# Mutations in a minibinder against a CYTH domain-containing protein

Target, a CYTH domain-containing protein from Acidimicrobiia: MEDRRPGSGRYARLEREQRWVLDSVPTEARPRAEIVDRYLLGTRLRLRRMTSSDGLVLKLGQKVRVEATDPERVMVTSIYLSPEEFDVLATLPAAEIAKSRFVLPWGTGALAVDRFHGRLRGLVLAEIELGADDELLDPPPFARADVTHDDRYSGGELASATASEIAALLQRWI

Starting minibinder, 82 residues: MSKELRAKAYNMFGSDGDEVIAIISEDGKGVLVEAKEDGSVSLTRDPEEALELLEELEDKVDEEDREKIEKVMEIIREVLRR

The target site combines a hydrophobic surface (strand residues L45, L60 and I79, helix residues V88 and L89, and loop residues L41, L92 and P93) with an arginine-rich N-terminal loop running from E2 to Y11. The binder faces it with four strands, their adjoining loops and part of a helix.

All structures and outcomes here come from computation, and no affinity has been measured. Each trial mutates the running best, initially the starting design.

## Trial 1: G14->D, G17->R

The interaction made by the G14->D, G17->R variant is predicted to be far weaker than that of the running best. Binder G14, in strand 1, grazes target R4, while the backbone of G17, in strand 2, hydrogen-bonds to target R10. The variant has no reliable pose, so its contacts are unknown. An arginine at position 17 may crowd or repel target R10.

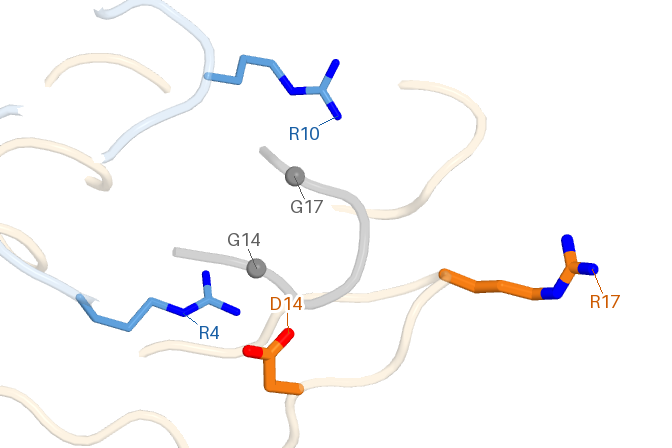
Binder G14->D and G17->R overlaid on the earlier pose near target R4 and R10, with old side chains gray, new ones orange and target residues blue. In every panel, a dashed line is a polar contact in that particular model; a bond that most other predictions lack is treated as absent in the text.

## Trial 2: L5->K, F13->M, L43->F

Carrying L5->K, F13->M and L43->F, the binder is predicted to fall far short of the running best. Binder L5 rests on target P93, F13 lies along target R4, R5, S8 and G9, and L43 meets target E85 and V88. Adding charge, removing a ring and adding bulk could each disturb this packing, but no dependable pose emerges to distinguish them.

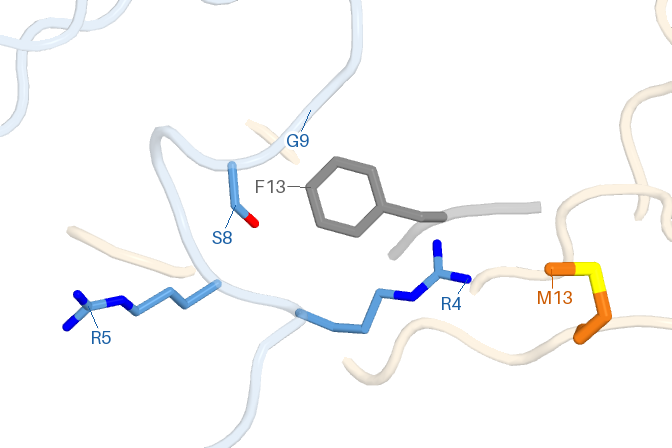
Binder F13->M overlaid on the earlier pose beside target R4, R5, S8 and G9.

## Trial 3: I21->Y, I23->S, D65->T

The I21->Y, I23->S, D65->T variant's affinity is estimated to be much lower than that of the running best. Both strand 2 isoleucines contact target L45, I23 also reaches target L92, and binder D65 in helix 2 forms a salt bridge with target R4. The variant cannot be placed confidently, plausibly because it puts hydroxyls against a hydrophobic surface while removing a complementary charge.

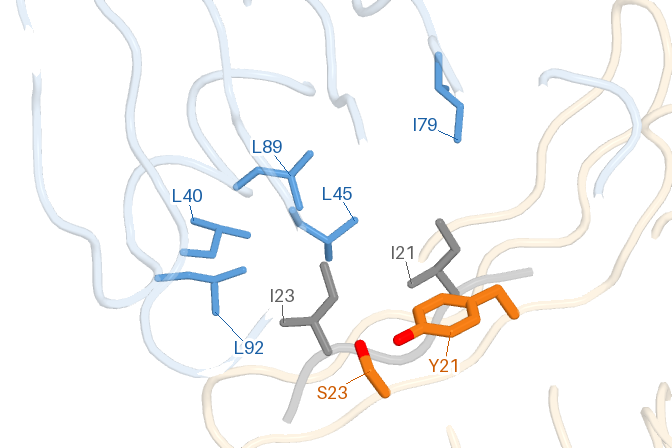
Binder I21->Y and I23->S overlaid on the earlier pose near target L45, I79 and L92.

## Trial 4: A7->I, F13->T, L43->W

With A7->I, F13->T and L43->W in place, the running best is expected to remain by far the better binder. Binder A7 in strand 1 hydrogen-bonds to target L41, backbone to backbone. Isoleucine could keep that bond but needs more room, as does tryptophan against the target helix, while threonine offers less surface than F13. These explanations are tentative, since the binding mode is unresolved.

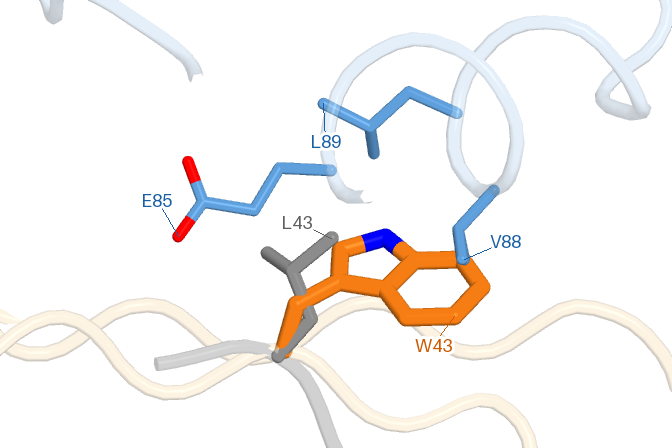
Binder L43->W overlaid on the earlier pose beside target E85, V88 and L89.

## Trial 5: E37->V, D62->T

Together, E37->V and D62->T greatly destabilize the modelled complex. Both are binder loop positions: E37 lies against target R10, and D62 brushes target R4. No convincing pose remains, and the loss of acidic groups beside the target's basic loop is a plausible cause.

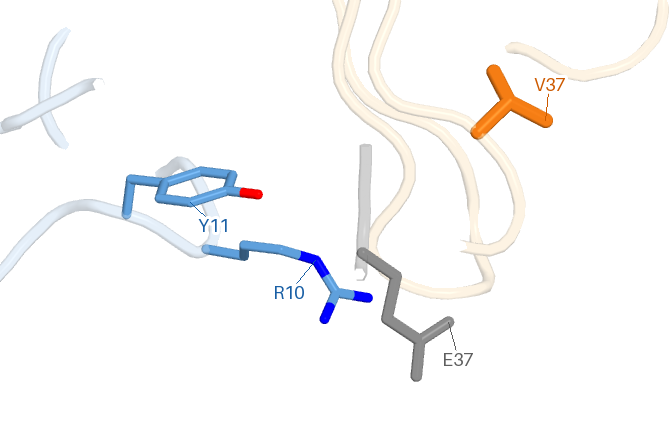
Binder E37->V overlaid on the earlier pose near target R10 and Y11.

## Trial 6: R6->K, N11->P, L43->I

The interaction made by the R6->K, N11->P, L43->I variant loses much of its predicted strength against the running best. Binder R6 contacts target L41, and N11 touches target P6 and hydrogen-bonds to target Q62. Proline lacks both the side-chain amide and the backbone NH, so it may disrupt strand 1. With the pose uncertain, the two conservative mutations cannot be excluded as causes.

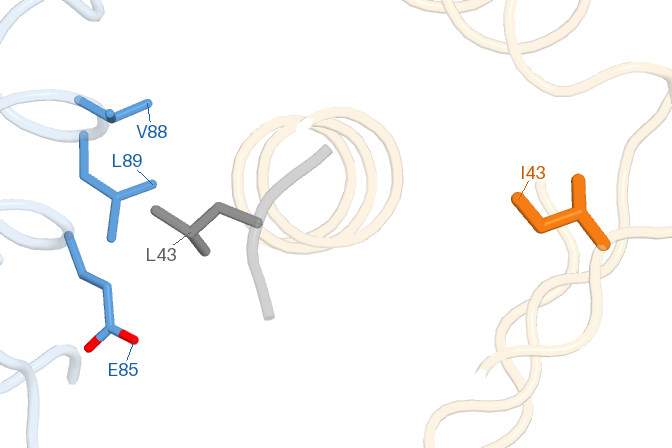
Binder L43->I overlaid on the earlier pose beside target E85, V88 and L89.

## Trial 7: R6->Q, G17->L

The binder carrying R6->Q and G17->L is computed to underperform the running best by a wide margin. Glutamine shortens the side chain lying on target L41, and leucine adds bulk where the binder backbone meets target R10. As in trial 1, no reliable pose is found, suggesting that position 17 may need glycine's small size or flexibility.

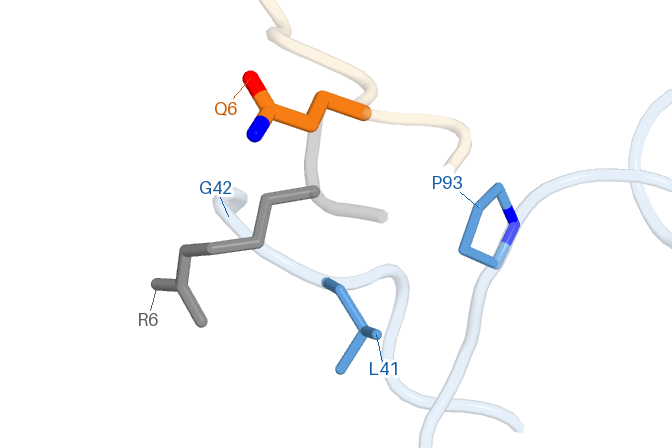
Binder R6->Q near target L41, G42 and P93.

## Trial 8: I23->Y, E37->I

The I23->Y, E37->I variant's estimated affinity lies far below that of the running best, and its placement is uncertain. Tyrosine may fit poorly where binder I23 meets target L45 and L92, and isoleucine removes the negative charge beside target R10. Together with serine in trial 3, this suggests that position 23 prefers a medium-sized aliphatic residue.

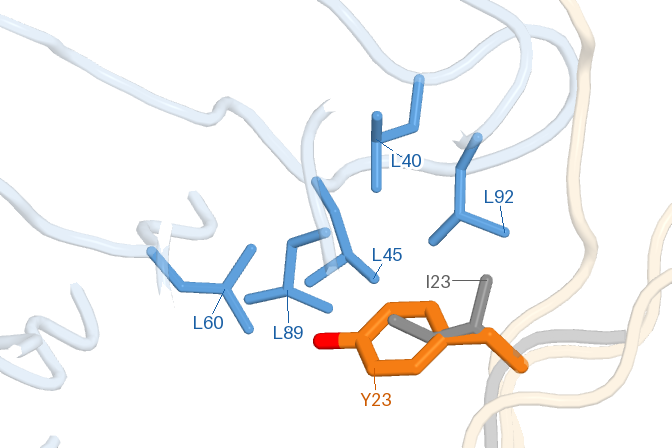
Binder I23->Y overlaid on the earlier pose among target L45, L60, L89 and L92.

## Trial 9: F13->E, A35->V, R45->T

If F13->E, A35->V and R45->T are introduced, the running best is predicted to stay the better binder. Binder E13 contacts target R4 and forms a backbone hydrogen bond with it, but gives up the packing of F13 on target R5, S8 and G9. Binder V35 still meets target Y11 and I79, whereas T45 only skims target V88, which R45 rests against.

The backbones of binder E37 and G39 gain hydrogen bonds to target Y11, while that of D16 loses its bond to target R10. The new bonds apparently do not make up for what is lost.

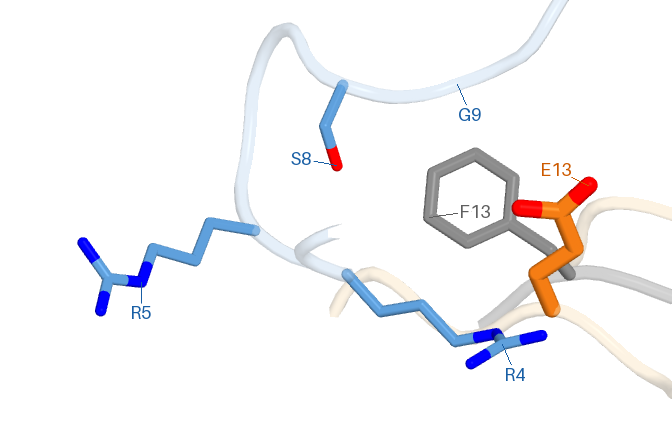
Binder F13->E beside target R4, R5, S8 and G9.

## Trial 10: F13->Y, G14->V, A35->G

The combination of F13->Y, G14->V and A35->G is predicted to destabilize the complex severely. Tyrosine and valine add a hydroxyl and a branched side chain near target R4. Glycine removes the methyl group that binder A35 sets against target Y11 and I79, and may loosen strand 3. No trustworthy pose is available to separate these effects.

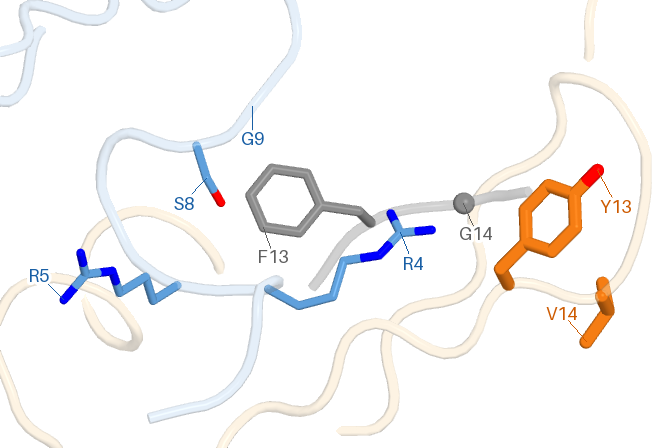
Binder F13->Y and G14->V overlaid on the earlier pose near target R4, R5, S8 and G9.

## Trial 11: N11->Q, V33->L, L54->M

The interaction made by the N11->Q, V33->L, L54->M variant gains predicted strength over the running best. Binder Q11 retains the contact with target P6 and the hydrogen bond to target Q62. In strand 3, V33 bears on target L60, whereas the longer L33 lightly touches target L60, I79, L81 and L89. Binder position 54, in helix 1, makes no persistent target contact, and binder A9 loses its contact with target L45.

Broader coverage of the hydrophobic surface may explain the gain, although no mutation is isolated. All three are carried forward.

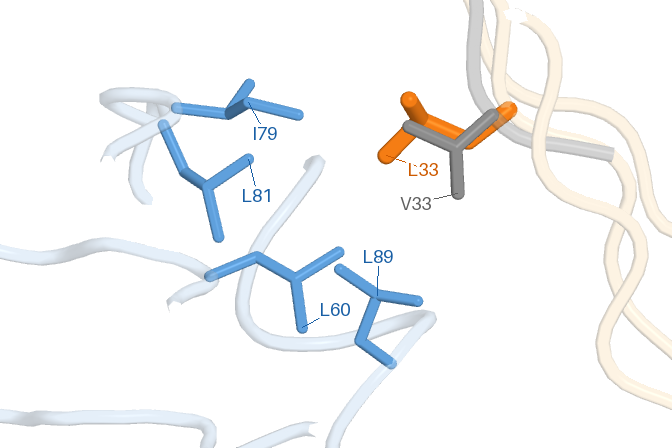
Binder V33->L among target L60, I79, L81 and L89.

## Trial 12: E4->Q, Q11->D, D62->M

Carrying E4->Q, Q11->D and D62->M, the binder is predicted to fall well behind the running best, with no settled pose. Binder E4 lies on target L41, and D62 now forms a salt bridge with target R4, which methionine cannot replace. Aspartate also exchanges the neutral amide facing target P6 and Q62 for a charge, which may be less suitable there.

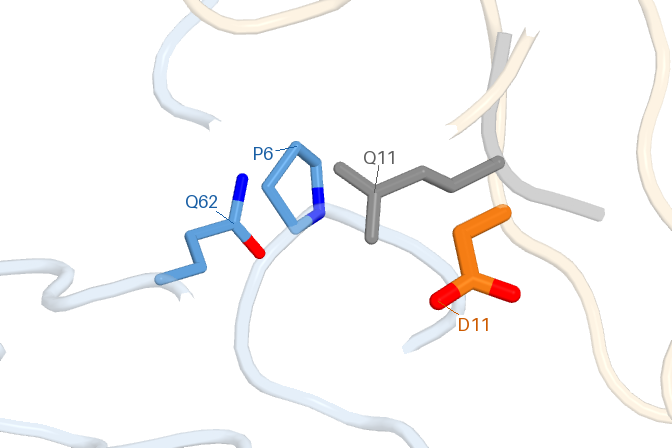
Binder Q11->D overlaid on the earlier pose near target P6 and Q62.

## Trial 13: L5->Q, S15->D, R45->G

The affinity of the L5->Q, S15->D, R45->G variant is estimated to be much lower than that of the running best. Among these binder loop positions, S15 has no lasting target contact. Glutamine puts a polar group where L5 meets target P93, and glycine leaves no side chain for target V88. Lost packing is a reasonable inference, though the variant cannot be positioned reliably.

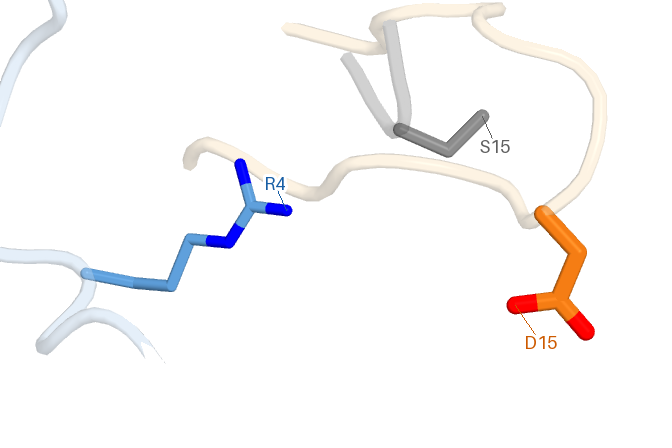
Binder S15->D overlaid on the earlier pose near target R4.

## Trial 14: A7->K, V41->F, L43->V

With A7->K, V41->F and L43->V, the running best is expected to remain much the stronger binder. In strand 4, binder V41 contacts target E85, and L43 now spans target E85, V88 and L89. Enlarging one and shortening the other may spoil the fit to this helix, while lysine could crowd the backbone pairing with target L41. The resulting pose is indeterminate.

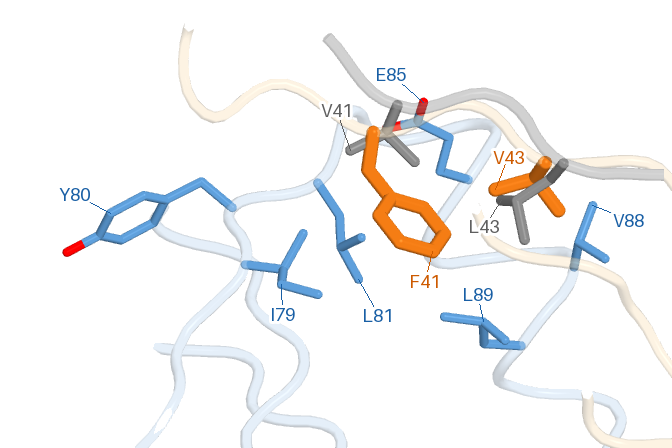
Binder V41->F and L43->V near target I79, E85, V88 and L89.

## Trial 15: G14->L, R45->D

Together, G14->L and R45->D stabilize the modelled complex. Binder L14 only grazes target R4, as glycine does, and D45 keeps the contact with target V88 despite the charge reversal. Binder R6 loses a contact with target G42. The contacts do not explain the gain, but position 14 evidently accepts a side chain, despite trials 1 and 10. Both mutations join the running best.

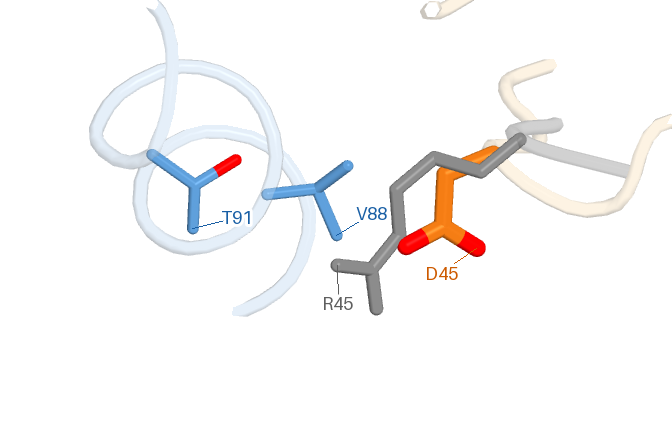
Binder R45->D near target V88 and T91.

## Trial 16: Q11->M, F13->N, I21->F

The interaction made by the Q11->M, F13->N, I21->F variant is predicted to weaken sharply against the running best. Methionine lacks the amide that bonds to target Q62, and asparagine removes the ring lying on target R4 and G9. Binder I21 now only brushes target L45, L60 and I79, but a rigid ring may not fit there. No credible pose is obtained to check these ideas.

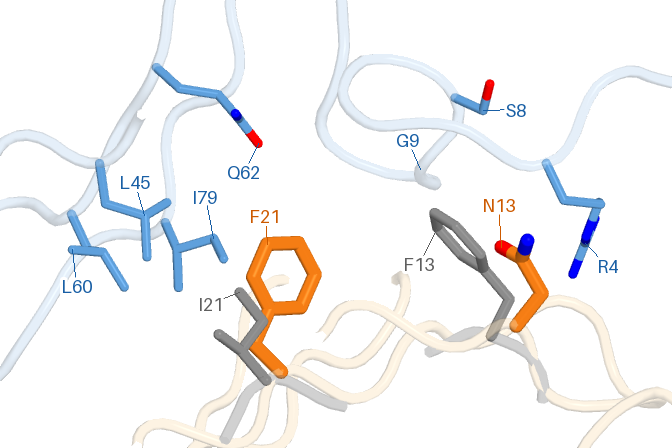
Binder F13->N and I21->F overlaid on the earlier pose near target R4, G9, L45, L60 and I79.

## Trial 17: D16->Y, E37->M, V41->I

The binder carrying D16->Y, E37->M and V41->I is computed to underperform the running best greatly, and its pose is unreliable. Binder D16 hydrogen-bonds to target R10 through its backbone, and E37 lies against the same arginine. Replacing both probably reduces charge complementarity, while isoleucine adds bulk beside target E85.

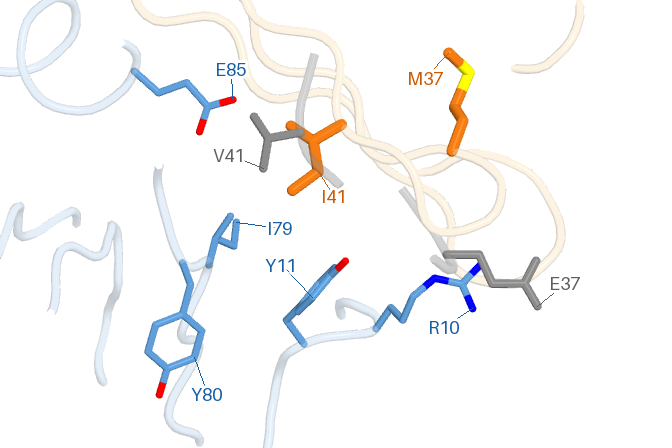
Binder E37->M and V41->I overlaid on the earlier pose near target R10, Y11 and E85.

## Trial 18: E4->R, A22->Y, S42->K

The E4->R, A22->Y, S42->K variant's affinity is estimated to be higher than that of the running best. Binder R4 lies on target L41 as E4 does, presumably through the aliphatic part of its side chain. Binder positions 22 and 42, in strands 2 and 4, make no sustained target contact before or after, and binder Q11 loses its hydrogen bond to target Q62. The gain is not apparent from the contacts. All three mutations are retained.

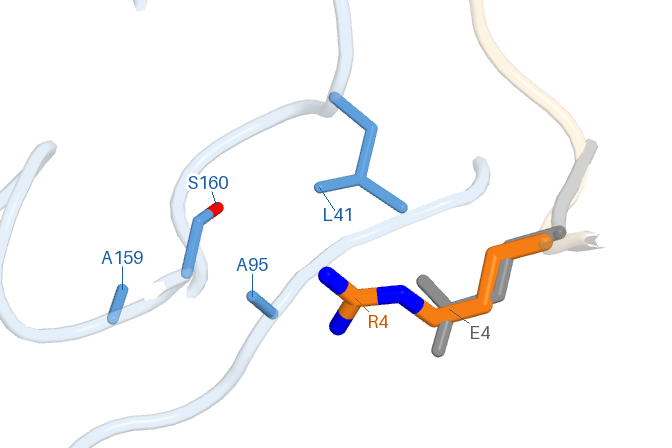
Binder E4->R near target L41, A95, A159 and S160.

## The resulting design

The best design overall is the trial 18 variant: MSKRLRAKAYQMFLSDGDEVIYIISEDGKGVLLEAKEDGSVKLTDDPEEALELMEELEDKVDEEDREKIEKVMEIIREVLRR

It combines E4->R, N11->Q, G14->L, A22->Y, V33->L, S42->K, R45->D and L54->M. Its interface is modelled with confidence, and it is predicted to bind far better than the starting design.

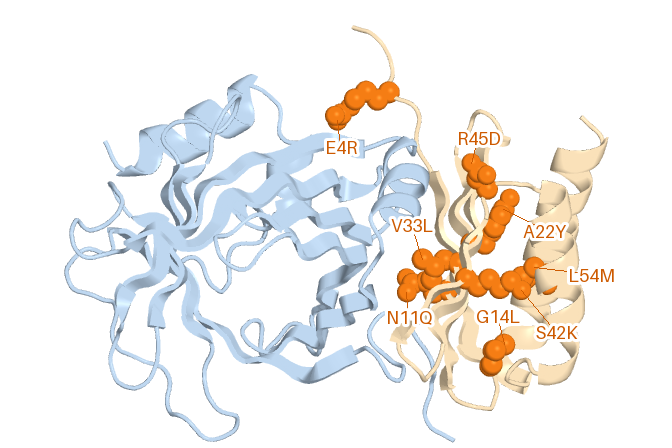
The final complex, with the target pale blue, the binder pale orange and side chains that differ from the start as orange spheres.

## What the target wants from a binder

Every trial combines mutations, so preferences at individual positions are inferences. On the hydrophobic surface, the predictions favor modestly sized aliphatic residues: binder I23 on target L45 and L92, V31 and L43 on target V88 and L89, L33 and A35 on target I79, and L5 on target P93. Small A7 suits the backbone pairing with target L41, and V41 suits the contact with target E85.

Along the target's N-terminal loop, the predictions favor binder F13 against target R4, S8 and G9, glycine at position 17, and acidic residues near the arginines. Binder D18 and D62 form salt bridges with target R10 and R4 respectively, while D16 and E37 also engage target R10. Position 11 accommodates a neutral amide, although its hydrogen bond to target Q62 appears dispensable. Positions 4 and 45 accept either charge.

The predictions argue against aromatic residues at binder positions 21, 23, 41 and 43, polar residues at 5, replacement of F13 or G17, and removal of the acids facing the target's arginines.